Student: The target is an ESAT-6-like protein from Lentzea: MIKVTFGELQSASSQINSAYNKITGELEGLEGRVKAVLAGYDGESSEAYNNAQREWDTAAAELAQVLSSVGVAVQQAADAYQEGERRNASRWG

The starting design is a 91-residue minibinder: SSSSEELMKELIIEMLKYLRKMMKLQIGYVETLKEMLKKIIDDDDDDDDDDDDDDIVEEARELIKELKALKKRMKDTADKMKDVAEALAKA

Computed backbone of the complex, before any changes:
């Protein structure tokens, strides 16, 4: 049994979210370089590239929309939690 | 305070599950990018008399290495998302 406090798990979750954002940015940079390489190549892989790019563009747009909505919901919940803590602390003193 | 902690725990668990789903989809995209780059390298091996493609093939090989490294970090991070979410559910 691993015994970890809720606060440590909150901190780990925040670090995970930061790692996710950093990884996502690095992927975007690599994607740009991949697209440049594929654009400079004109073989049979050109058609496969176009098909794959269209599929991922569609999925990426849908995913970005969902991620934005979930991110907003999570932030609203975190803000409400913090506001509740401020009100409790204010009443205490 | 216990009720507030339970609510925040549930929200963090849901966030981690969603982030893990997104990371796994990004891993799939990385694999697709790698496969497209491998096709460029494989095609160049069949058409070795074209020297103008050497810079493109070199960049493709470098990108595959960087994508492999990124995928490992993605997998490790997705595993952490799962582990922390499971630990929160037990807490």
């Amino acid at each position: 049994m691993i015994k970890v406090t809720f606060g440590e798990l909150q901190s780990a979750s925040s670090q995970i979210n930061s790692a996710y954002n950093k990884i996502t940015g690095e992927l975007e940079g690599l994607e740009g370089r991949v697209k440049a390489v594929l654009a400079g190549y004109d073989g049979e892989s050109s058609e496969a590239y176009n098909n794959a790019q269209r599929e991922w563009d569609t999925a990426a747009a849908e995913l970005a929309q969902v991620l934005s909505s979930v991110g907003v919901a999570v932030q609203q919940a975190a803000d409400a939690y913090q506001e509740g803590e401020r009100r409790n602390a204010s009443r205490w003193g | 305070s216990s009720s507030s902690e339970e609510l925040m725990k549930e929200l963090i668990i849901e966030m981690l599950k969603y982030l893990r789903k997104m990371m796994k989809l990004q891993i799939g995209y990385v694999e697709t990018l790698k496969e497209m780059l491998k096709k460029i390298i494989d095609d160049d091996d069949d058409d070795d008399d074209d020297d103008d493609d050497d810079d493109i093939v070199e960049e493709a090989r470098e990108l595959i290495k960087e994508l492999k490294a990124l995928k490992k970090r993605m997998k490790d991070t997705a595993d952490k998302m799962k582990d922390v979410a499971e630990a929160l559910a037990k807490a």

Where do they meet?

Tutor: The binder's two helices lie along a mostly helical target surface, where hydrophobic residues such as Phe6, Ile23 and Leu67 are bordered by charges such as Glu26 and Arg33. Every structure and outcome here is computed, not measured.

Student: The first swap in the binder is p.Leu33Asp, in helix 1, where leucine rests against target Val34. What happens?

Tutor: It is predicted to be beneficial, giving the best design so far, on which the next step builds. Aspartate keeps Val34 and hydrogen-bonds to target Tyr49, while binder Met22 and Leu25 gain packing. Together these may outweigh the repulsion from nearby target Glu31.

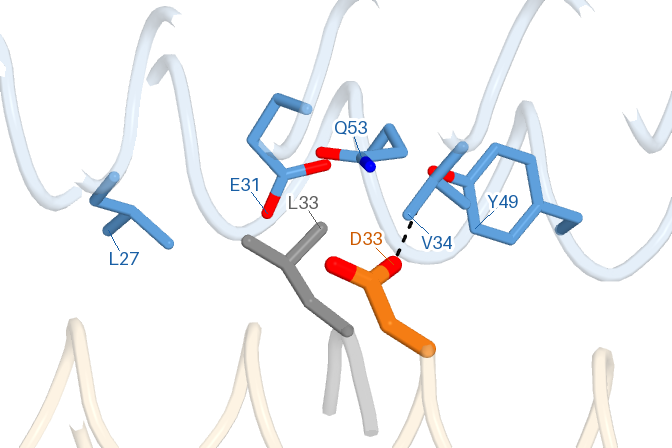
Binder p.Leu33Asp near target Glu31, Val34 and Tyr49, with the old side chain gray, the new one orange and target residues blue. The close-ups each come from a single predicted structure, whose polar contacts are dashed; only those that persist from model to model count as bonds in the text.

Student: And p.Ile40Val? That helix 1 isoleucine touches target Leu38 and Tyr41.

Tutor: The prediction is neutral, so it is not kept. Valine holds Tyr41 and trades Leu38 for target Val37, apparently an even exchange.

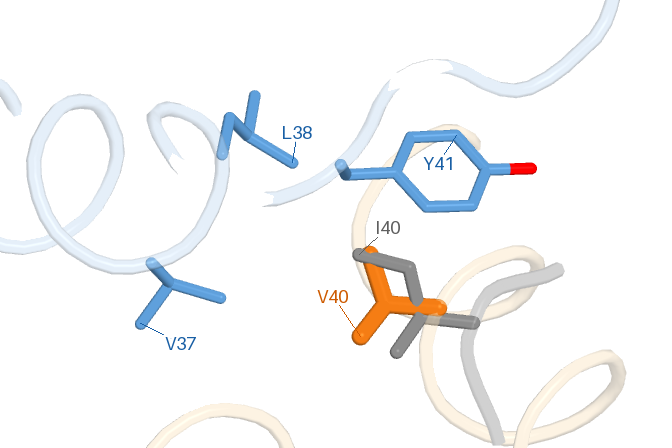
Binder p.Ile40Val beside target Val37, Leu38 and Tyr41.

Student: In helix 2, Glu66 lies against target Leu30 and forms a salt bridge with target Arg33. What about p.Glu66Trp?

Tutor: It is predicted to be strongly deleterious and is dropped. Tryptophan still reaches Leu30 but has no charge to pair with Arg33, a likely cause.

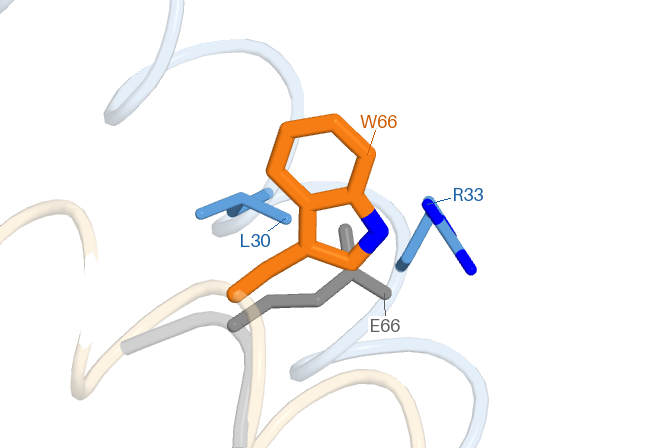
Binder p.Glu66Trp with target Leu30 and Arg33.

Student: How does p.Leu88Phe fare, where the helix 2 leucine meets target Phe6 and Leu9?

Tutor: It comes out neutral in the prediction, and leucine stays. The ring touches only Leu9, so extra bulk seems to add nothing.

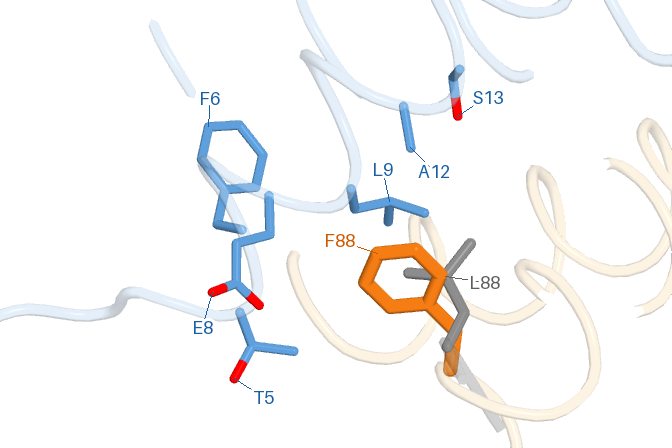
Binder p.Leu88Phe near target Phe6 and Leu9.

Student: Now p.Met8Tyr, p.Glu59Gln and p.Leu63Trp together. On the target, Met8 contacts Phe6, Ala77 and Ala78; Glu59 pairs with Arg33 and touches Val37; Leu63 meets Arg33 and Val34.

Tutor: The set is predicted to be severely deleterious and is discarded. No reliable bound arrangement emerges. Crowding by the rings or the lost charge could be responsible, but no swap is isolated.

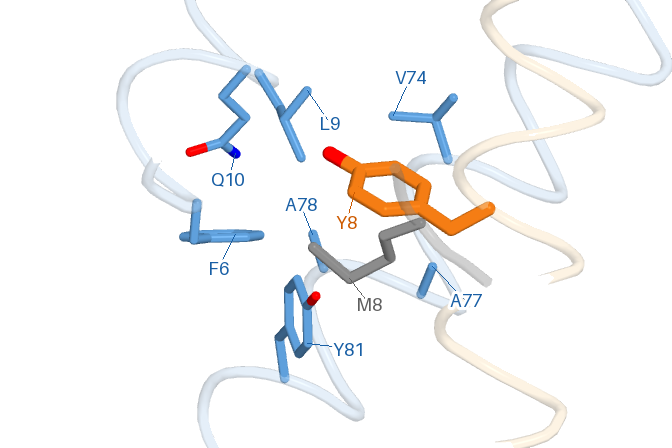
Binder p.Met8Tyr near target Phe6, Ala77 and Ala78.

Student: What of p.Ala87Gln with p.Ala91Leu, at the C-terminal end? Ala87 touches target Leu9, which Ala91 only grazes.

Tutor: This pair is predicted to be beneficial, and both are carried forward. Gln87 keeps Leu9, while Leu91 reaches Leu9 and target Phe6. Fuller cover of that hydrophobic patch plausibly helps, though the credit cannot be divided.

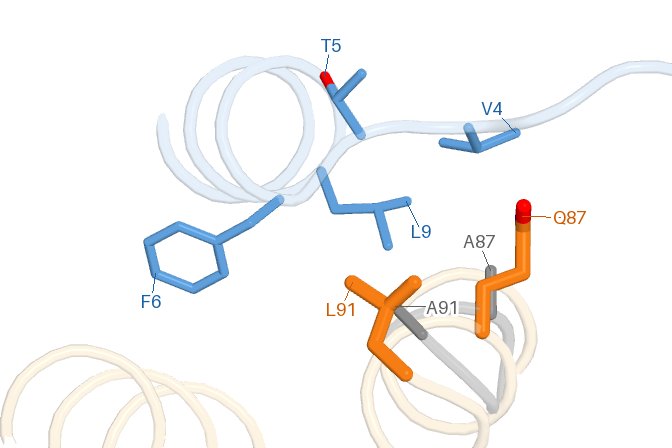
Binder p.Ala87Gln and p.Ala91Leu beside target Phe6 and Leu9.

Student: Helix 1's Tyr18 sits against target Val66 and Leu67. What does p.Tyr18Leu do?

Tutor: The predicted effect is deleterious, so tyrosine stays. Leucine keeps both partners and adds target Val70, but binder Met22 and Leu25 lose some packing. The cost may lie with those neighbours.

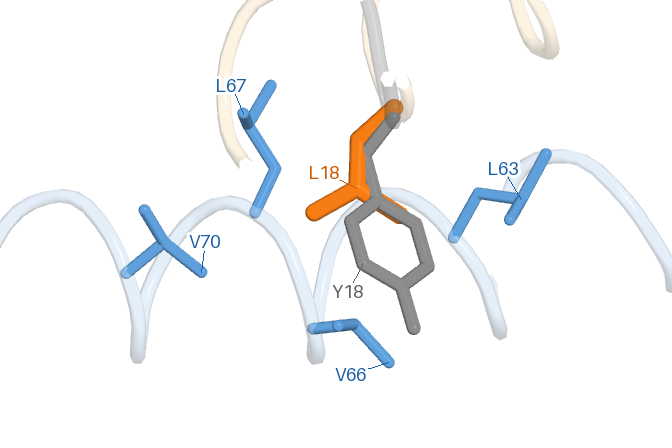
Binder p.Tyr18Leu among target Val66, Leu67 and Val70.

Student: And p.Leu16Val with p.Glu62Tyr? Leu16, in helix 1, touches target Ile16; Glu62, in helix 2, hardly reaches target Arg33.

Tutor: They are predicted to be strongly deleterious, and neither is kept. Valine retains Ile16 and tyrosine settles against Arg33, so their own contacts explain little. Binder Glu5 and Ile12 lose target Phe6, which may matter.

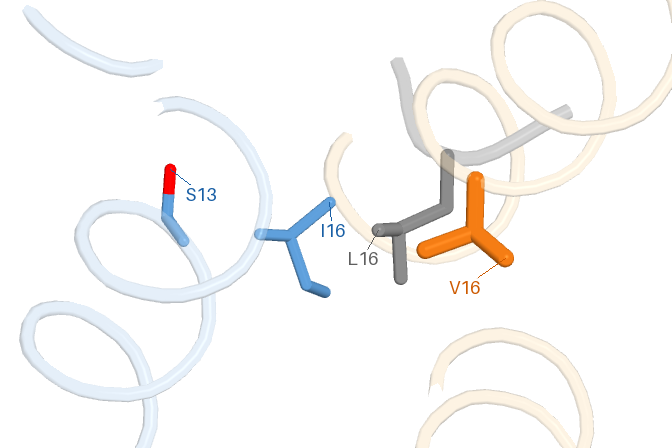
Binder p.Leu16Val beside target Ser13 and Ile16.

Student: What about p.Ile56Arg, where the helix 2 isoleucine just brushes target Val37?

Tutor: The step is predicted to be neutral and is set aside. Arginine hydrogen-bonds to the Val37 backbone, but a bond at the rim probably gains little over one to water.

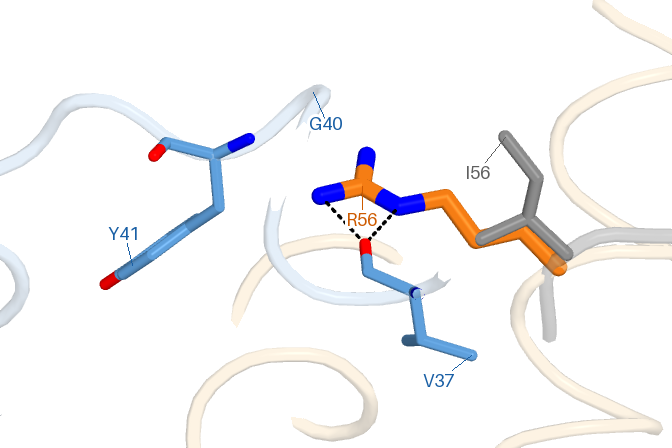
Binder p.Ile56Arg near target Val37, Gly40 and Tyr41.

Student: Take p.Met22Val, p.Leu25Ser and p.Glu62Gln. In helix 1, Met22 nestles among target Tyr20, Ala60, Leu63, Ala64 and Leu67, and Leu25 meets target Trp56, Ala59 and Ala60. Glu62 skims target Arg33.

Tutor: A heavily deleterious result is predicted, with no dependable placement of the binder, so all are dropped. Shorter side chains at 22 and 25 may leave the central hydrophobic surface unfilled, though the swaps cannot be separated.

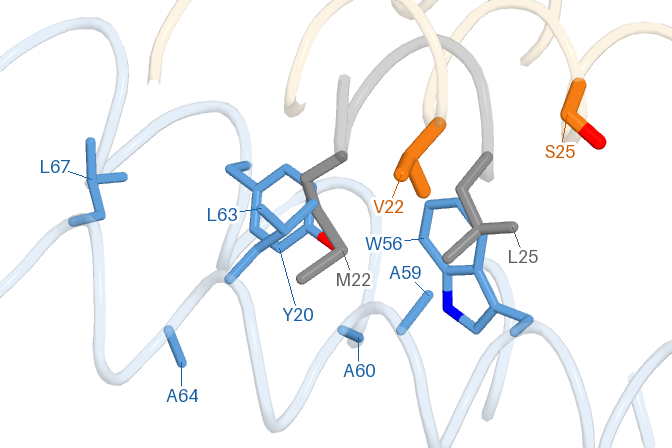
Binder p.Met22Val and p.Leu25Ser facing target Tyr20, Trp56, Ala60 and Leu63.

Student: Tyr29, in helix 1, touches target Leu27, Gln53 and Trp56, and hydrogen-bonds to target Asp57 and the nearby backbone. How about p.Tyr29Lys?

Tutor: It is predicted to be neutral, leaving tyrosine in place. Lysine lies against target Glu31 and Trp56 and forms a salt bridge with Asp57, which perhaps repays the lost hydrogen bonds.

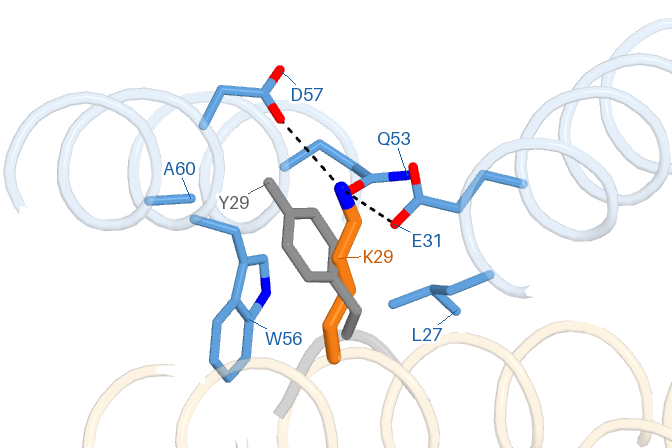
Binder p.Tyr29Lys with target Glu31, Trp56 and Asp57.

Student: And p.Arg73Tyr? This helix 2 arginine touches target Ile23 and pairs with target Glu26.

Tutor: That swap is predicted to be highly deleterious and is not retained. Tyrosine keeps Ile23 but loses the salt bridge, suggesting that packing alone cannot replace the charge.

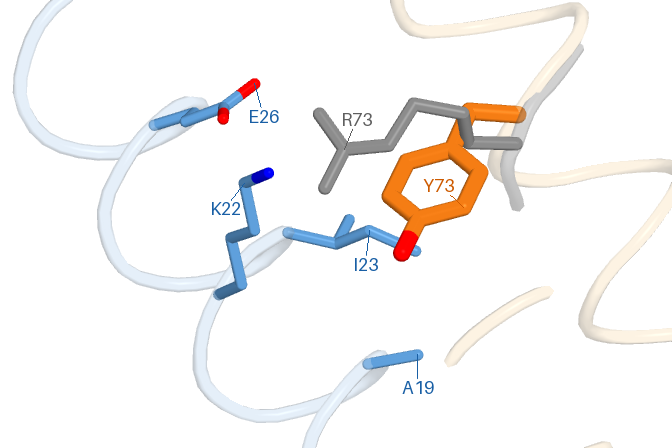
Binder p.Arg73Tyr near target Ile23 and Glu26.

Student: Consider p.Ile12Met, p.Leu16Asp and p.Leu70Glu. Helix 1's Ile12 contacts target Phe6 and Val74, Leu16 meets target Ile16, and helix 2's Leu70 touches target Ile23, Glu26 and Leu27.

Tutor: The combination is predicted to be severely deleterious and is abandoned. The complex has no trustworthy model. Burying acids against hydrophobic residues, one also near Glu26, is a plausible cause, but individual blame is unknown.

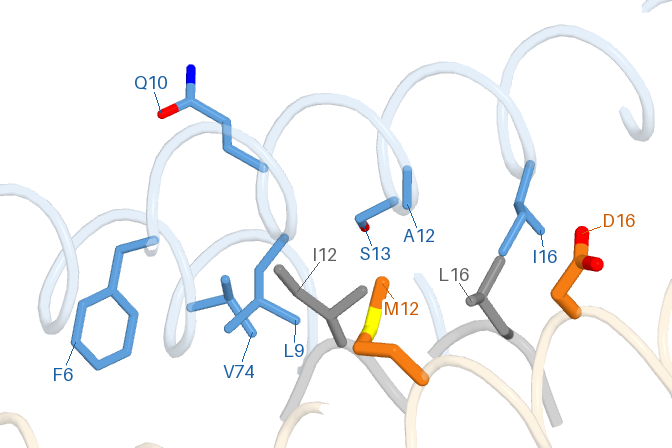
Binder p.Ile12Met and p.Leu16Asp near target Phe6, Ile16 and Val74.

Student: What about p.Ile12Leu, p.Leu19Gln and p.Ile40Leu, all in helix 1? On the target, Ile12 touches Phe6 and Val74, Leu19 touches Tyr20 and Leu67, and Ile40 touches Leu38 and Tyr41.

Tutor: The prediction is beneficial, making this the best design so far. Leu12 meets target Phe6 and Gln10, and Leu40 meets target Val37 and Tyr41. Gln19 keeps the old packing and hydrogen-bonds to target Asn17. That added bond may help, but the gain belongs to the set.

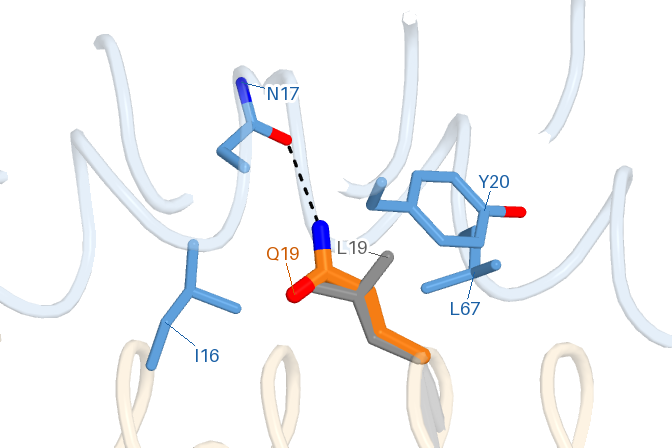
Binder p.Leu19Gln with target Asn17, Tyr20 and Leu67.

Student: Thr77, in helix 2, rests on target Ile23. What does p.Thr77Leu bring?

Tutor: It is predicted to be neutral, so threonine remains. Leucine adds target Ile16, Ala19 and Tyr20, yet binder Ser4 and Leu7 lose contacts, possibly cancelling the gain.

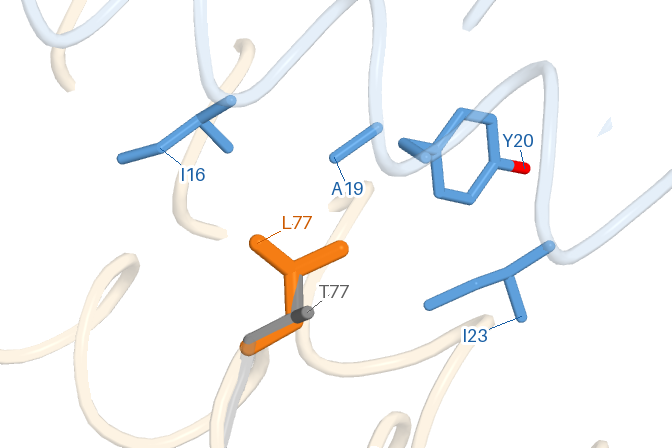
Binder p.Thr77Leu among target Ile16, Ala19, Tyr20 and Ile23.

Student: And p.Gln26Lys, p.Met36Val and p.Leu37Ala, along helix 1? Gln26 hydrogen-bonds to target Thr24 and touches Leu27; Met36 meets target Leu38, Tyr41, Ser45 and Tyr49; Leu37 meets target Val37 and Leu38.

Tutor: Their predicted effect is strongly deleterious, and they are discarded. No convincing complex forms in the model. Reduced packing and a disrupted hydrogen bond could each contribute.

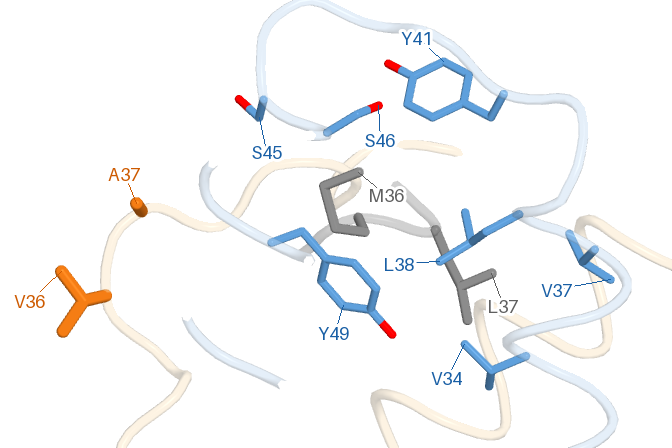
Binder p.Met36Val and p.Leu37Ala, laid onto the earlier design's pose, near target Val37, Leu38, Tyr41 and Tyr49.

Student: Suppose p.Met15Gln joins p.Tyr18Leu and p.Thr77Leu. Helix 1's Met15 touches target Val70 and Val74, Tyr18 now touches target Leu63, Val66 and Leu67, and Thr77 touches target Ile23.

Tutor: Together they are predicted to be neutral and are not adopted. Gln15 keeps both valines, Leu18 adds Val70, and Leu77 spreads as before. Binder Met22 and Leu25 keep their packing this time, so the cost of p.Tyr18Leu may depend on context.

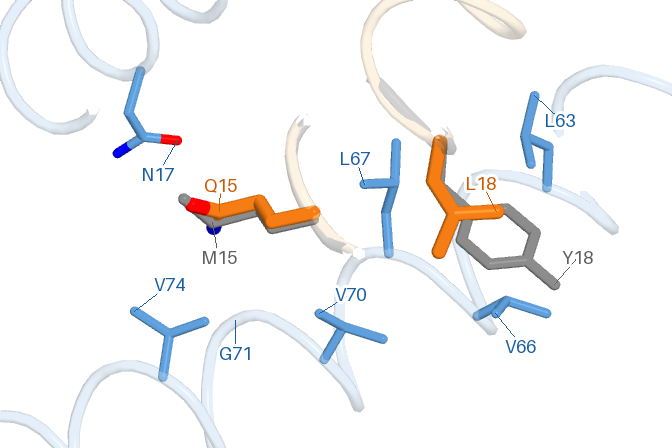
Binder p.Met15Gln and p.Tyr18Leu near target Val66, Leu67, Val70 and Val74.

Student: Which design is best overall?

Tutor: The one carrying p.Ile12Leu, p.Leu19Gln, p.Leu33Asp, p.Ile40Leu, p.Ala87Gln and p.Ala91Leu. It is predicted to be far better than the start, with a confidently modelled interface: SSSSEELMKELLIEMLKYQRKMMKLQIGYVETDKEMLKKLIDDDDDDDDDDDDDDIVEEARELIKELKALKKRMKDTADKMKDVAEQLAKL

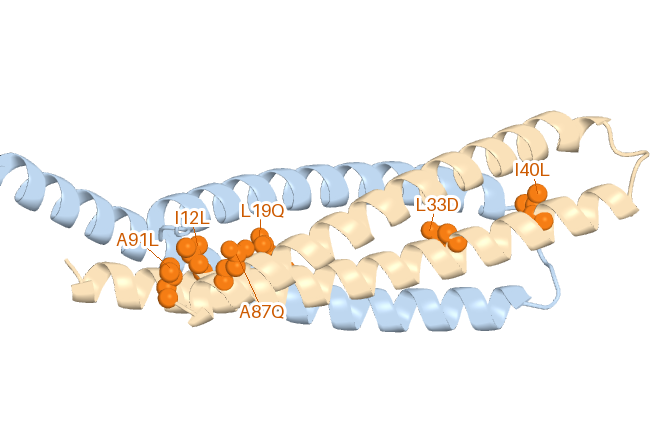
The whole final complex, with the target pale blue, the binder pale orange and side chains that differ from the start as orange spheres.

Student: So what does this target want from a binder?

Tutor: The predictions favor a long hydrophobic face, with substantial side chains at binder positions 16, 22, 25, 36, 37 and 70, though that evidence comes from grouped swaps. They favor leucines at 12, 88 and 91 around target Phe6 and Leu9, again partly on grouped evidence.

They also favor matched polar partners: binder Glu66 for target Arg33, binder Arg73 for target Glu26, binder Asp33 for target Tyr49, and probably binder Gln19 for target Asn17. Positions 29, 40, 56 and 77 tolerate some variation.

Avoid trading those salt bridges for aromatic rings, and be wary of shrinking the hydrophobic side chains at the center or replacing them with acids. Extra contacts alone do not reliably improve predicted binding.